Q: What surface does this minibinder cover on its target, a heavy metal transport/detoxification protein from Chitinophagaceae?
Target: MKYSIVIVLLLASNLLLAQMPKQQWVTIKSANLKCWECKERLDKFLAVENKGSMESGMIQWKINLLQGEIKIQYWPDRTDESTIKAAINNAGFDADEEKALEESYKKLPPICKRAEDGGGPKPKQPCHIQPYN
Starting binder: DIEEIIEEVIIIHIIIKLSLQTLYRKIQDQIAQEFAKQAQEQEEDEEEEEEREKEIEKEQKKVQTLFILIFLILDIIFLIILMILDKIKEELEQ

Folding the sequences together gives this model.
């Protein structure tokens, strides 16, 4: 039958077109992501970089200021852990062992600098809680 | 010309399937984002988060099954059109 080759090609193409990539999570630690002001800054930066999860690949992110962690859900066919770390570095924050871009780090508010540079929570002055207003 | 019509039908079929694949990916992304919004509105423990992830996969599989069915229906329609056009071409050549 002269259409049997066409039918096989159509069925094979359907499997390729209906592939569903599986969403993945990655957890990245950041030494200088400890205060609410820093969360707001990173949220704004990532929102600008993320023009849509279909383009950037980042679906959502959750910041844990007590642990200095960011948990990111992403499409692995659109982005990867290395690219996500680079975005965090460009915002001025360390990403695991990778240091922030120096130019961006210098522009951070003092409270968002590393502890060795005077940033982070102070004794009896927690900074991880959303301010009133 | 019948040959040009056959070529146009093939091209249109390819364009329709690629457009639907784009829509399919947008819907899958919207499902992921909608459940992400729900997680943000409610703090959940590890067991609740795992249950939500299973619900997301279930919904995404329903959409996948629907689109596979749509692609199969489109292929059947395409094959019927091609068989009709081949028969017309055969009659015109006699």
């Amino acid at each position: 039958m002269k259409y049997s080759i066409v039918i096989v090609l159509l069925l094979a193409s359907n499997l390729l077109l209906a592939q569903m990539p599986k969403q993945q999570w990655v957890t990245i630690k950041s030494a200088n992501l400890k205060c609410w002001e820093c969360k707001e800054r990173l949220d704004k930066f990532l929102a600008v970089e993320n023009k849509g999860s279909m383009e950037s690949g980042m679906i959502q992110w959750k910041i844990n200021l007590l642990q200095g962690e960011i948990k990111i859900q992403y499409w692995p066919d659109r982005t990867d852990e290395s690219t996500i770390k680079a975005a965090i570095n460009n915002a001025g924050f360390d990403a695991d062992e990778e240091k922030a871009l120096e130019e961006s780090y210098k522009k951070l508010p003092p409270i968002c600098k590393r502890a060795e540079d005077g940033g982070g929570p102070k004794p009896k002055q927690p900074c991880h809680i959303q301010p009133y207003n | 010309d019948i040959e040009e019509i056959i070529e146009e039908v093939i091209i249109i079929h390819i364009i329709i399937k690629l457009s639907l694949q784009t829509l399919y990916r947008k819907i899958q992304d919207q499902i992921a984002q909608e459940f992400a919004k729900q997680a943000q509105e409610q703090e959940e423990d590890e067991e609740e988060e795992e249950e939500r992830e299973k619900e997301i996969e279930k919904e995404q599989k329903k959409v996948q099954t629907l689109f596979i069915l749509i692609f199969l229906i489109l292929d059947i329609i395409f094959l019927i059109i091609l068989m009709i056009l081949d028969k017309i071409k055969e009659e015109l050549e006699q």

A: Its two helices cover the target's largely hydrophobic N-terminal helix, the loop after it, and nearby strands and loops bearing charged side chains. All structures and outcomes here are computed, not measured.

Q: Does Arg25→Gln, in the binder's first helix, tend to improve or spoil binding?

A: It is predicted to spoil it. Arg25 forms a salt bridge with the target's Asp77 and rests against Met54. Glutamine keeps neither contact, which probably costs more than is gained by removing a positive charge near the target's Arg78.

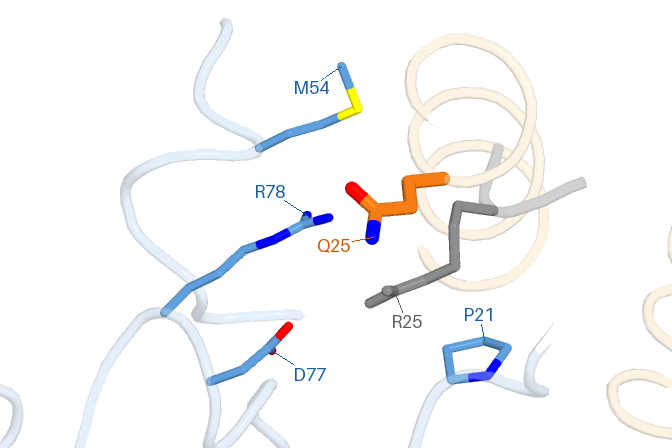
Arg25→Gln beside the target's Met54, Asp77 and Arg78, with the old side chain gray, the new one orange and target residues blue. Dashes in these pictures mark polar contacts in a single prediction; the discussion ignores those that don't recur across predictions.

Q: How do Lys17→Phe and Ala39→Leu rate together?

A: Harmful, by prediction. Lys17 hydrogen-bonds to the target's Ser13 and Asn14 and lies against Leu17, whereas phenylalanine only leans on Ser13. Leu39 merely grazes the target's Gln60 and Lys62. The lost hydrogen bonds are a plausible cause, though the edits are not separated.

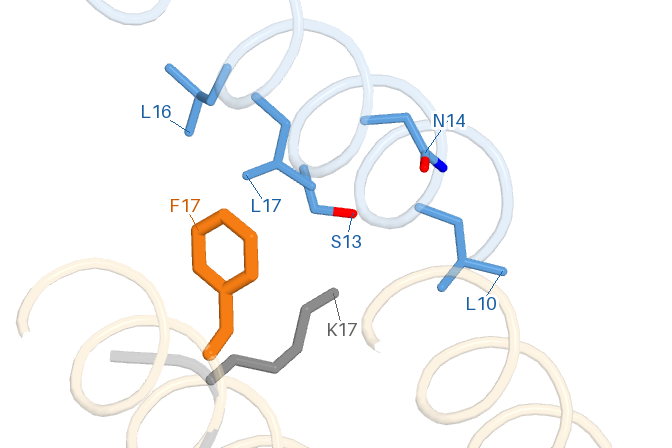
Lys17→Phe near the target's Ser13, Asn14 and Leu17.

Q: Would Gln33→Met compromise the binder's hold?

A: Unlikely; the modelled hold stays about the same. A hydrogen bond to the target's Ser53 becomes a packing contact, suggesting that this bond is dispensable.

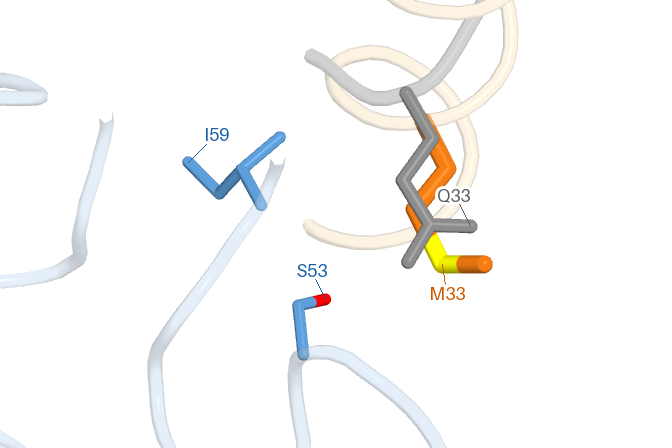
Gln33→Met near the target's Ser53 and Ile59.

Q: Would Gln21→Ile with Asp29→Glu hurt how the binder sticks?

A: No real effect is predicted, although the binder shifts position. Residue 21 moves from the target's Leu17 to Ala18 and Pro21. Glu29 gives up the target's Ser53 and Met54 but keeps a hydrogen bond to Trp75, touches Ile59 and pairs with Arg78. Gains and losses seem to cancel, and the starting binder remains the parent sequence.

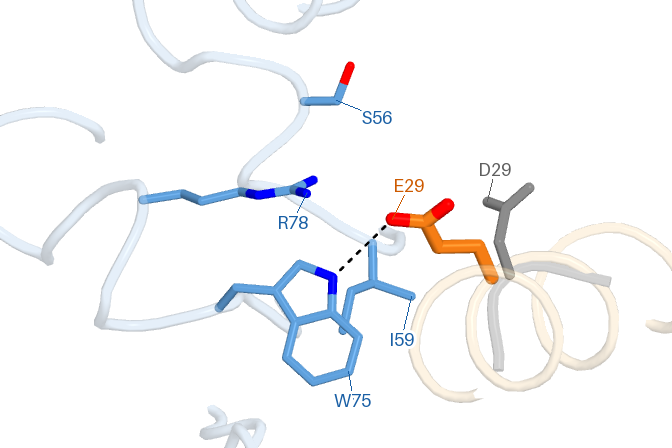
Asp29→Glu near the target's Ile59, Trp75 and Arg78, with the old binder laid onto the new pose.

Q: Does Ile56→Phe, in the second helix, improve or spoil binding?

A: The prediction is that it improves it. Isoleucine hardly reaches the target's Gln23, while the larger ring lies against it. The binder's Tyr24 and Gln28 also gain contacts with the target's loop at Gln19 and Pro21, apparently outweighing lost hydrogen bonds to Ser53 and Trp25. Phe56 enters the parent sequence.

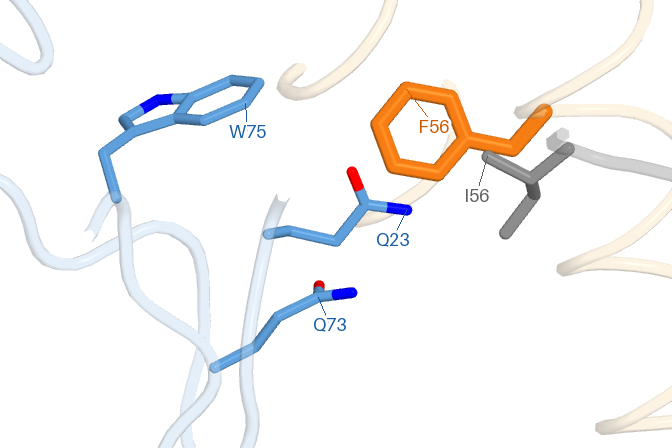
Ile56→Phe near the target's Gln23, Gln73 and Trp75.

Q: How would you rate Gln21→Arg with Gln28→Phe?

A: Beneficial, in the predictions. Arg21 keeps glutamine's contact with the target's Leu17 and adds hydrogen bonds to the backbone of Leu17 and Gln19. Phe28 covers the target's Met20 as well as Pro21, a nonpolar patch suited to a ring. Either edit could be responsible, and both join the parent sequence.

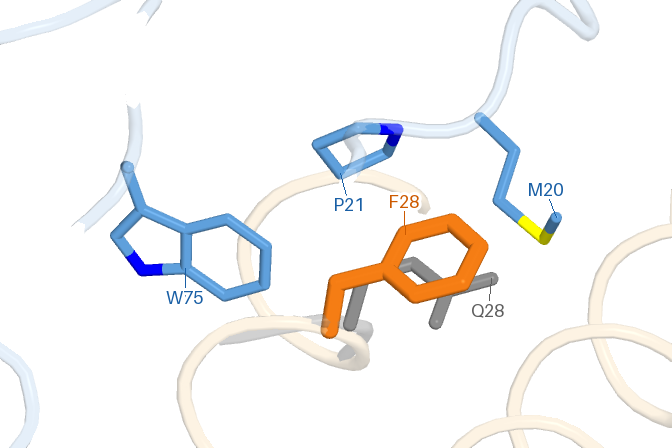
Gln28→Phe near the target's Met20, Pro21 and Trp75.

Q: Would Asp29→Ser with Met83→Phe compromise the hold?

A: Yes, the computed hold is far weaker. In the parent sequence, Asp29 now forms a salt bridge with the target's Arg78, which uncharged serine cannot do. Phe83 sits against the target's Tyr3 just as methionine does. That makes the lost charge the likelier cause, though this design cannot establish it.

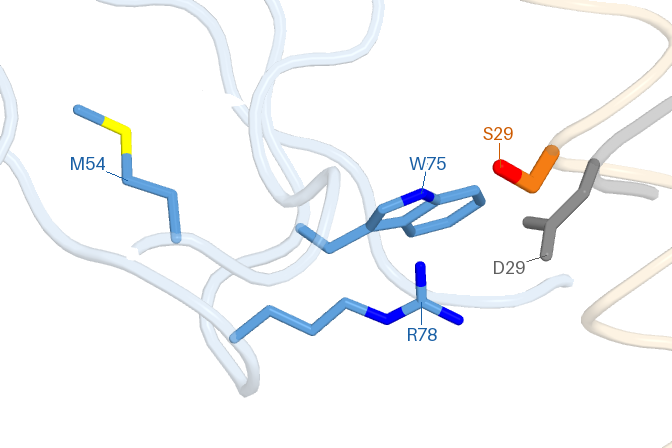
Asp29→Ser near the target's Met54, Trp75 and Arg78.

Q: Would Glu50→Lys hurt binding?

A: No, little change is expected. Neither side chain has a lasting contact with the target, which probably explains why reversing the charge is tolerated.

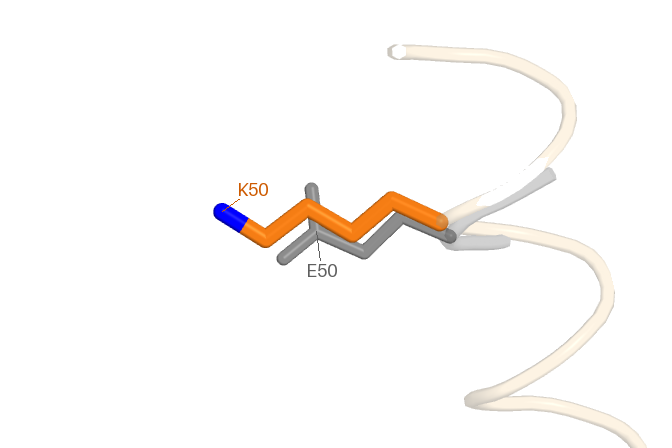
Glu50→Lys, with no target residue close enough to draw.

Q: Do Ala36→Tyr and Glu53→Leu improve or spoil binding?

A: They are predicted to spoil it badly. Glu53 rests on the target's Trp25 and hydrogen-bonds to Gln73, while leucine loses touch altogether. Tyr36 adds the target's Ile59 to alanine's contact with Gln60, but the binder's Ala32 loses Ile59. Lost polar contact, crowding by the ring, or both could be responsible.

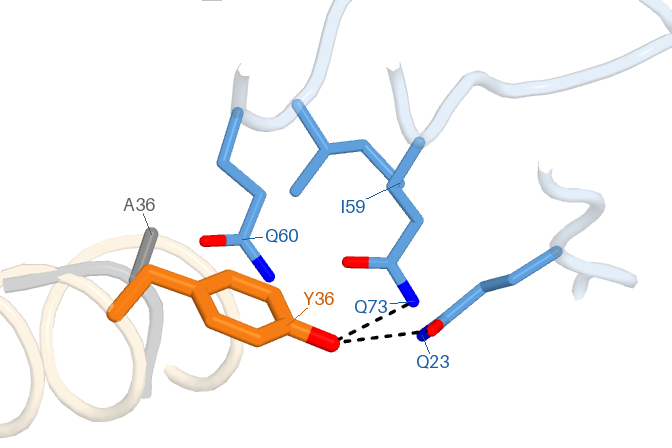
Ala36→Tyr near the target's Ile59, Gln60 and Gln73.

Q: How does Ile68→Leu rate?

A: Most likely neutral for predicted binding. Both similarly sized hydrophobic side chains cover the target's Ala18, and leucine's added contact with Asn14 brings no evident benefit.

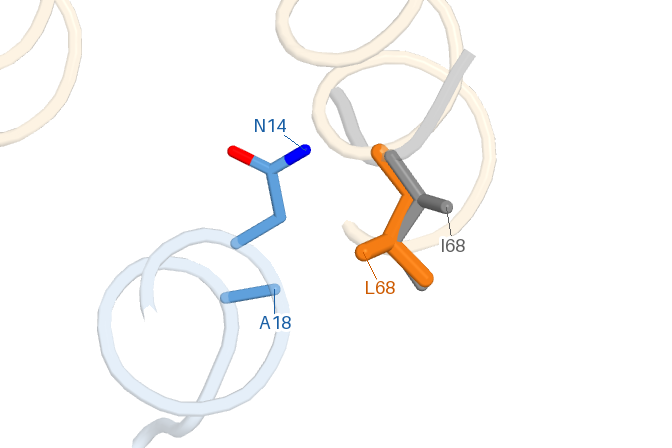
Ile68→Leu near the target's Asn14 and Ala18.

Q: Would Glu49→Met compromise the hold?

A: Unlikely; the predicted hold is much the same. Salt bridges to the target's Lys62 and Lys71 give way to packing against Trp25. The new nonpolar contact may compensate, or those bridges may contribute little.

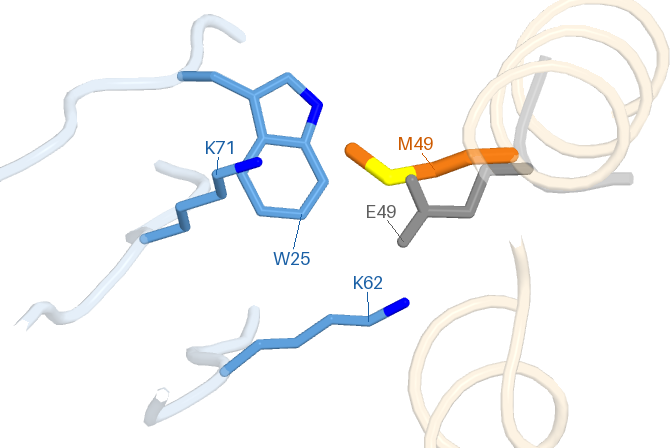
Glu49→Met near the target's Trp25, Lys62 and Lys71.

Q: Would Phe56→Thr with Leu82→Phe hurt how it sticks?

A: Yes, it is predicted to hurt. Phe82 reaches the target's Tyr3 better than leucine, but little Thr56 scarcely meets Gln23, and the binder's Gln60 loses its grip on the target's Met20 and Pro21. This fits the earlier benefit of a ring at 56, although Phe82 may share the blame.

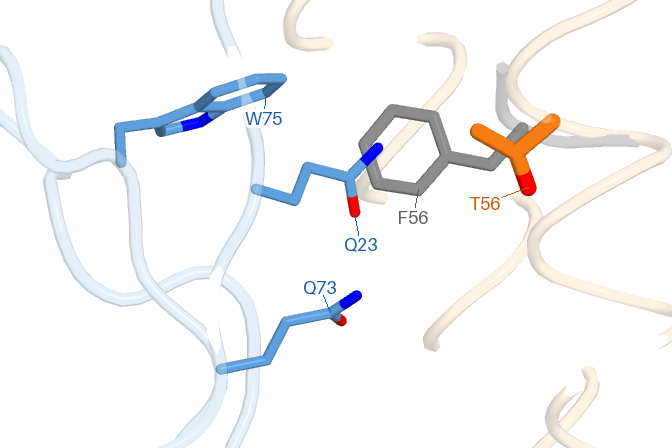
Phe56→Thr near the target's Gln23, Gln73 and Trp75.

Q: Do Leu79→Lys and Asp86→Thr improve or spoil binding?

A: They spoil predicted binding severely. Leu79 lies against the target's Ile7 and Leu10, whereas lysine keeps only Ile7 and brings charge to a greasy surface. Thr86 touches the target's Met1 but gives up aspartate's salt bridge to Lys2 and hydrogen bond to Tyr3. Either change could unsettle this end of the interface.

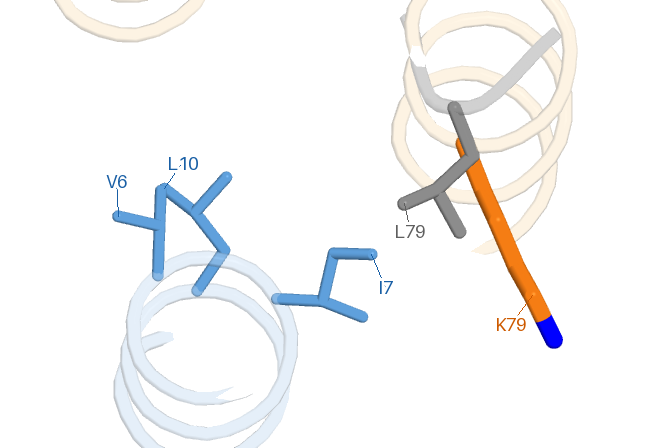
Leu79→Lys near the target's Val6, Ile7 and Leu10.

Q: How do Tyr24→Met and Ala36→Tyr rate?

A: Harmful, as modelled. Met24 still touches the target's Ala18 but lacks the hydroxyl that bonds to its backbone. Tyr36 spreads across the target's Ile59, Gln60 and Gln73, while the binder's Ala32 loses Ile59 and Trp75. Crowding is again plausible, but Tyr36 appears only alongside other edits, so its own cost is uncertain.

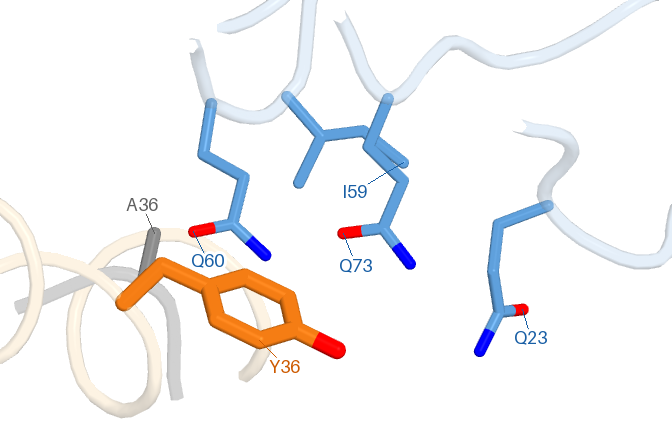
Ala36→Tyr beside the target's Gln23, Ile59, Gln60 and Gln73.

Q: Would Asp29→Ser alone compromise the hold?

A: Yes, the predicted loss is large. Serine hydrogen-bonds to the target's Arg78, but the salt bridge is gone, and the binder's Arg21, Ala36 and Gln60 also lose contacts. This edit could therefore account for the earlier drop without Met83→Phe. Since the design with glutamate here holds level, negative charge seems to be what matters.

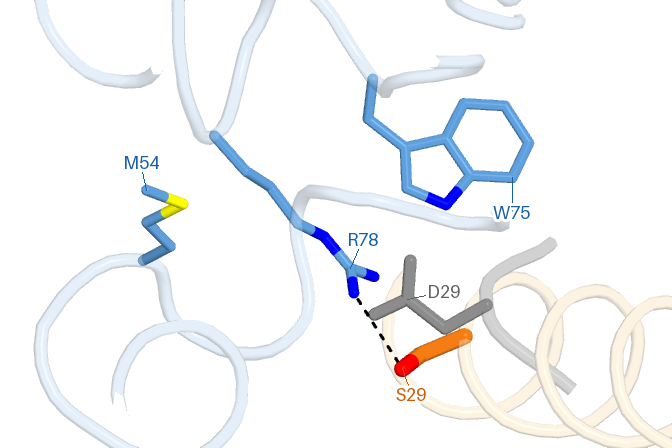
Asp29→Ser beside the target's Met54, Trp75 and Arg78.

Q: Would Lys17→Pro hurt binding?

A: Yes, weaker binding is expected. Proline cannot make lysine's hydrogen bonds to the target's Ser13 and Asn14, and only brushes Leu17. It may also distort the helix, but the missing bonds are a loss it shares with phenylalanine.

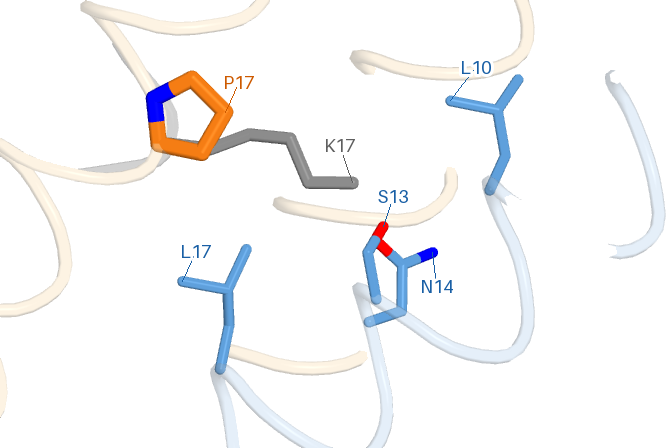
Lys17→Pro near the target's Ser13, Asn14 and Leu17.

Q: Which design is best overall?

A: The one carrying Ile56→Phe, Gln21→Arg and Gln28→Phe. It is predicted to bind far better than the starting binder, with a confidently modelled interface.
Final binder: DIEEIIEEVIIIHIIIKLSLRTLYRKIFDQIAQEFAKQAQEQEEDEEEEEEREKEFEKEQKKVQTLFILIFLILDIIFLIILMILDKIKEELEQ

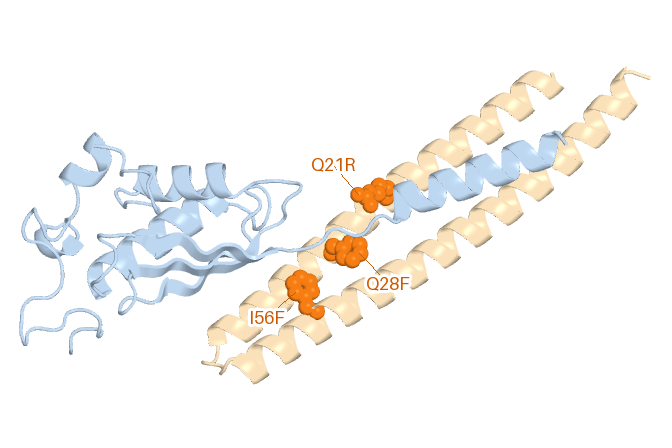
The final complex, with the target pale blue, the binder pale orange and side chains that differ from the start as orange spheres.

Q: What does this target want from a binder?

A: The predictions favor an acidic side chain at binder position 29, facing the target's Arg78, with Arg25 nearby to pair with Asp77. They favor a large ring at 56 against the target's Gln23, and the combination of Arg21 and Phe28 along the stretch from Leu17 to Pro21. Position 17 appears to need a long hydrogen-bond donor such as lysine for the target's Ser13 and Asn14.

Paired edits suggest, less firmly, keeping the binder's Tyr24 and Glu53 for their hydrogen bonds, a small residue at 36, hydrophobic Leu79 on the target's N-terminal helix, and acidic Asp86 beside the target's Lys2. Binder positions 33, 49, 50 and 68 tolerate the replacements tried. The predictions argue against serine at 29, glutamine at 25 and proline at 17, and against assuming that a bulkier side chain helps simply because it touches more of the target.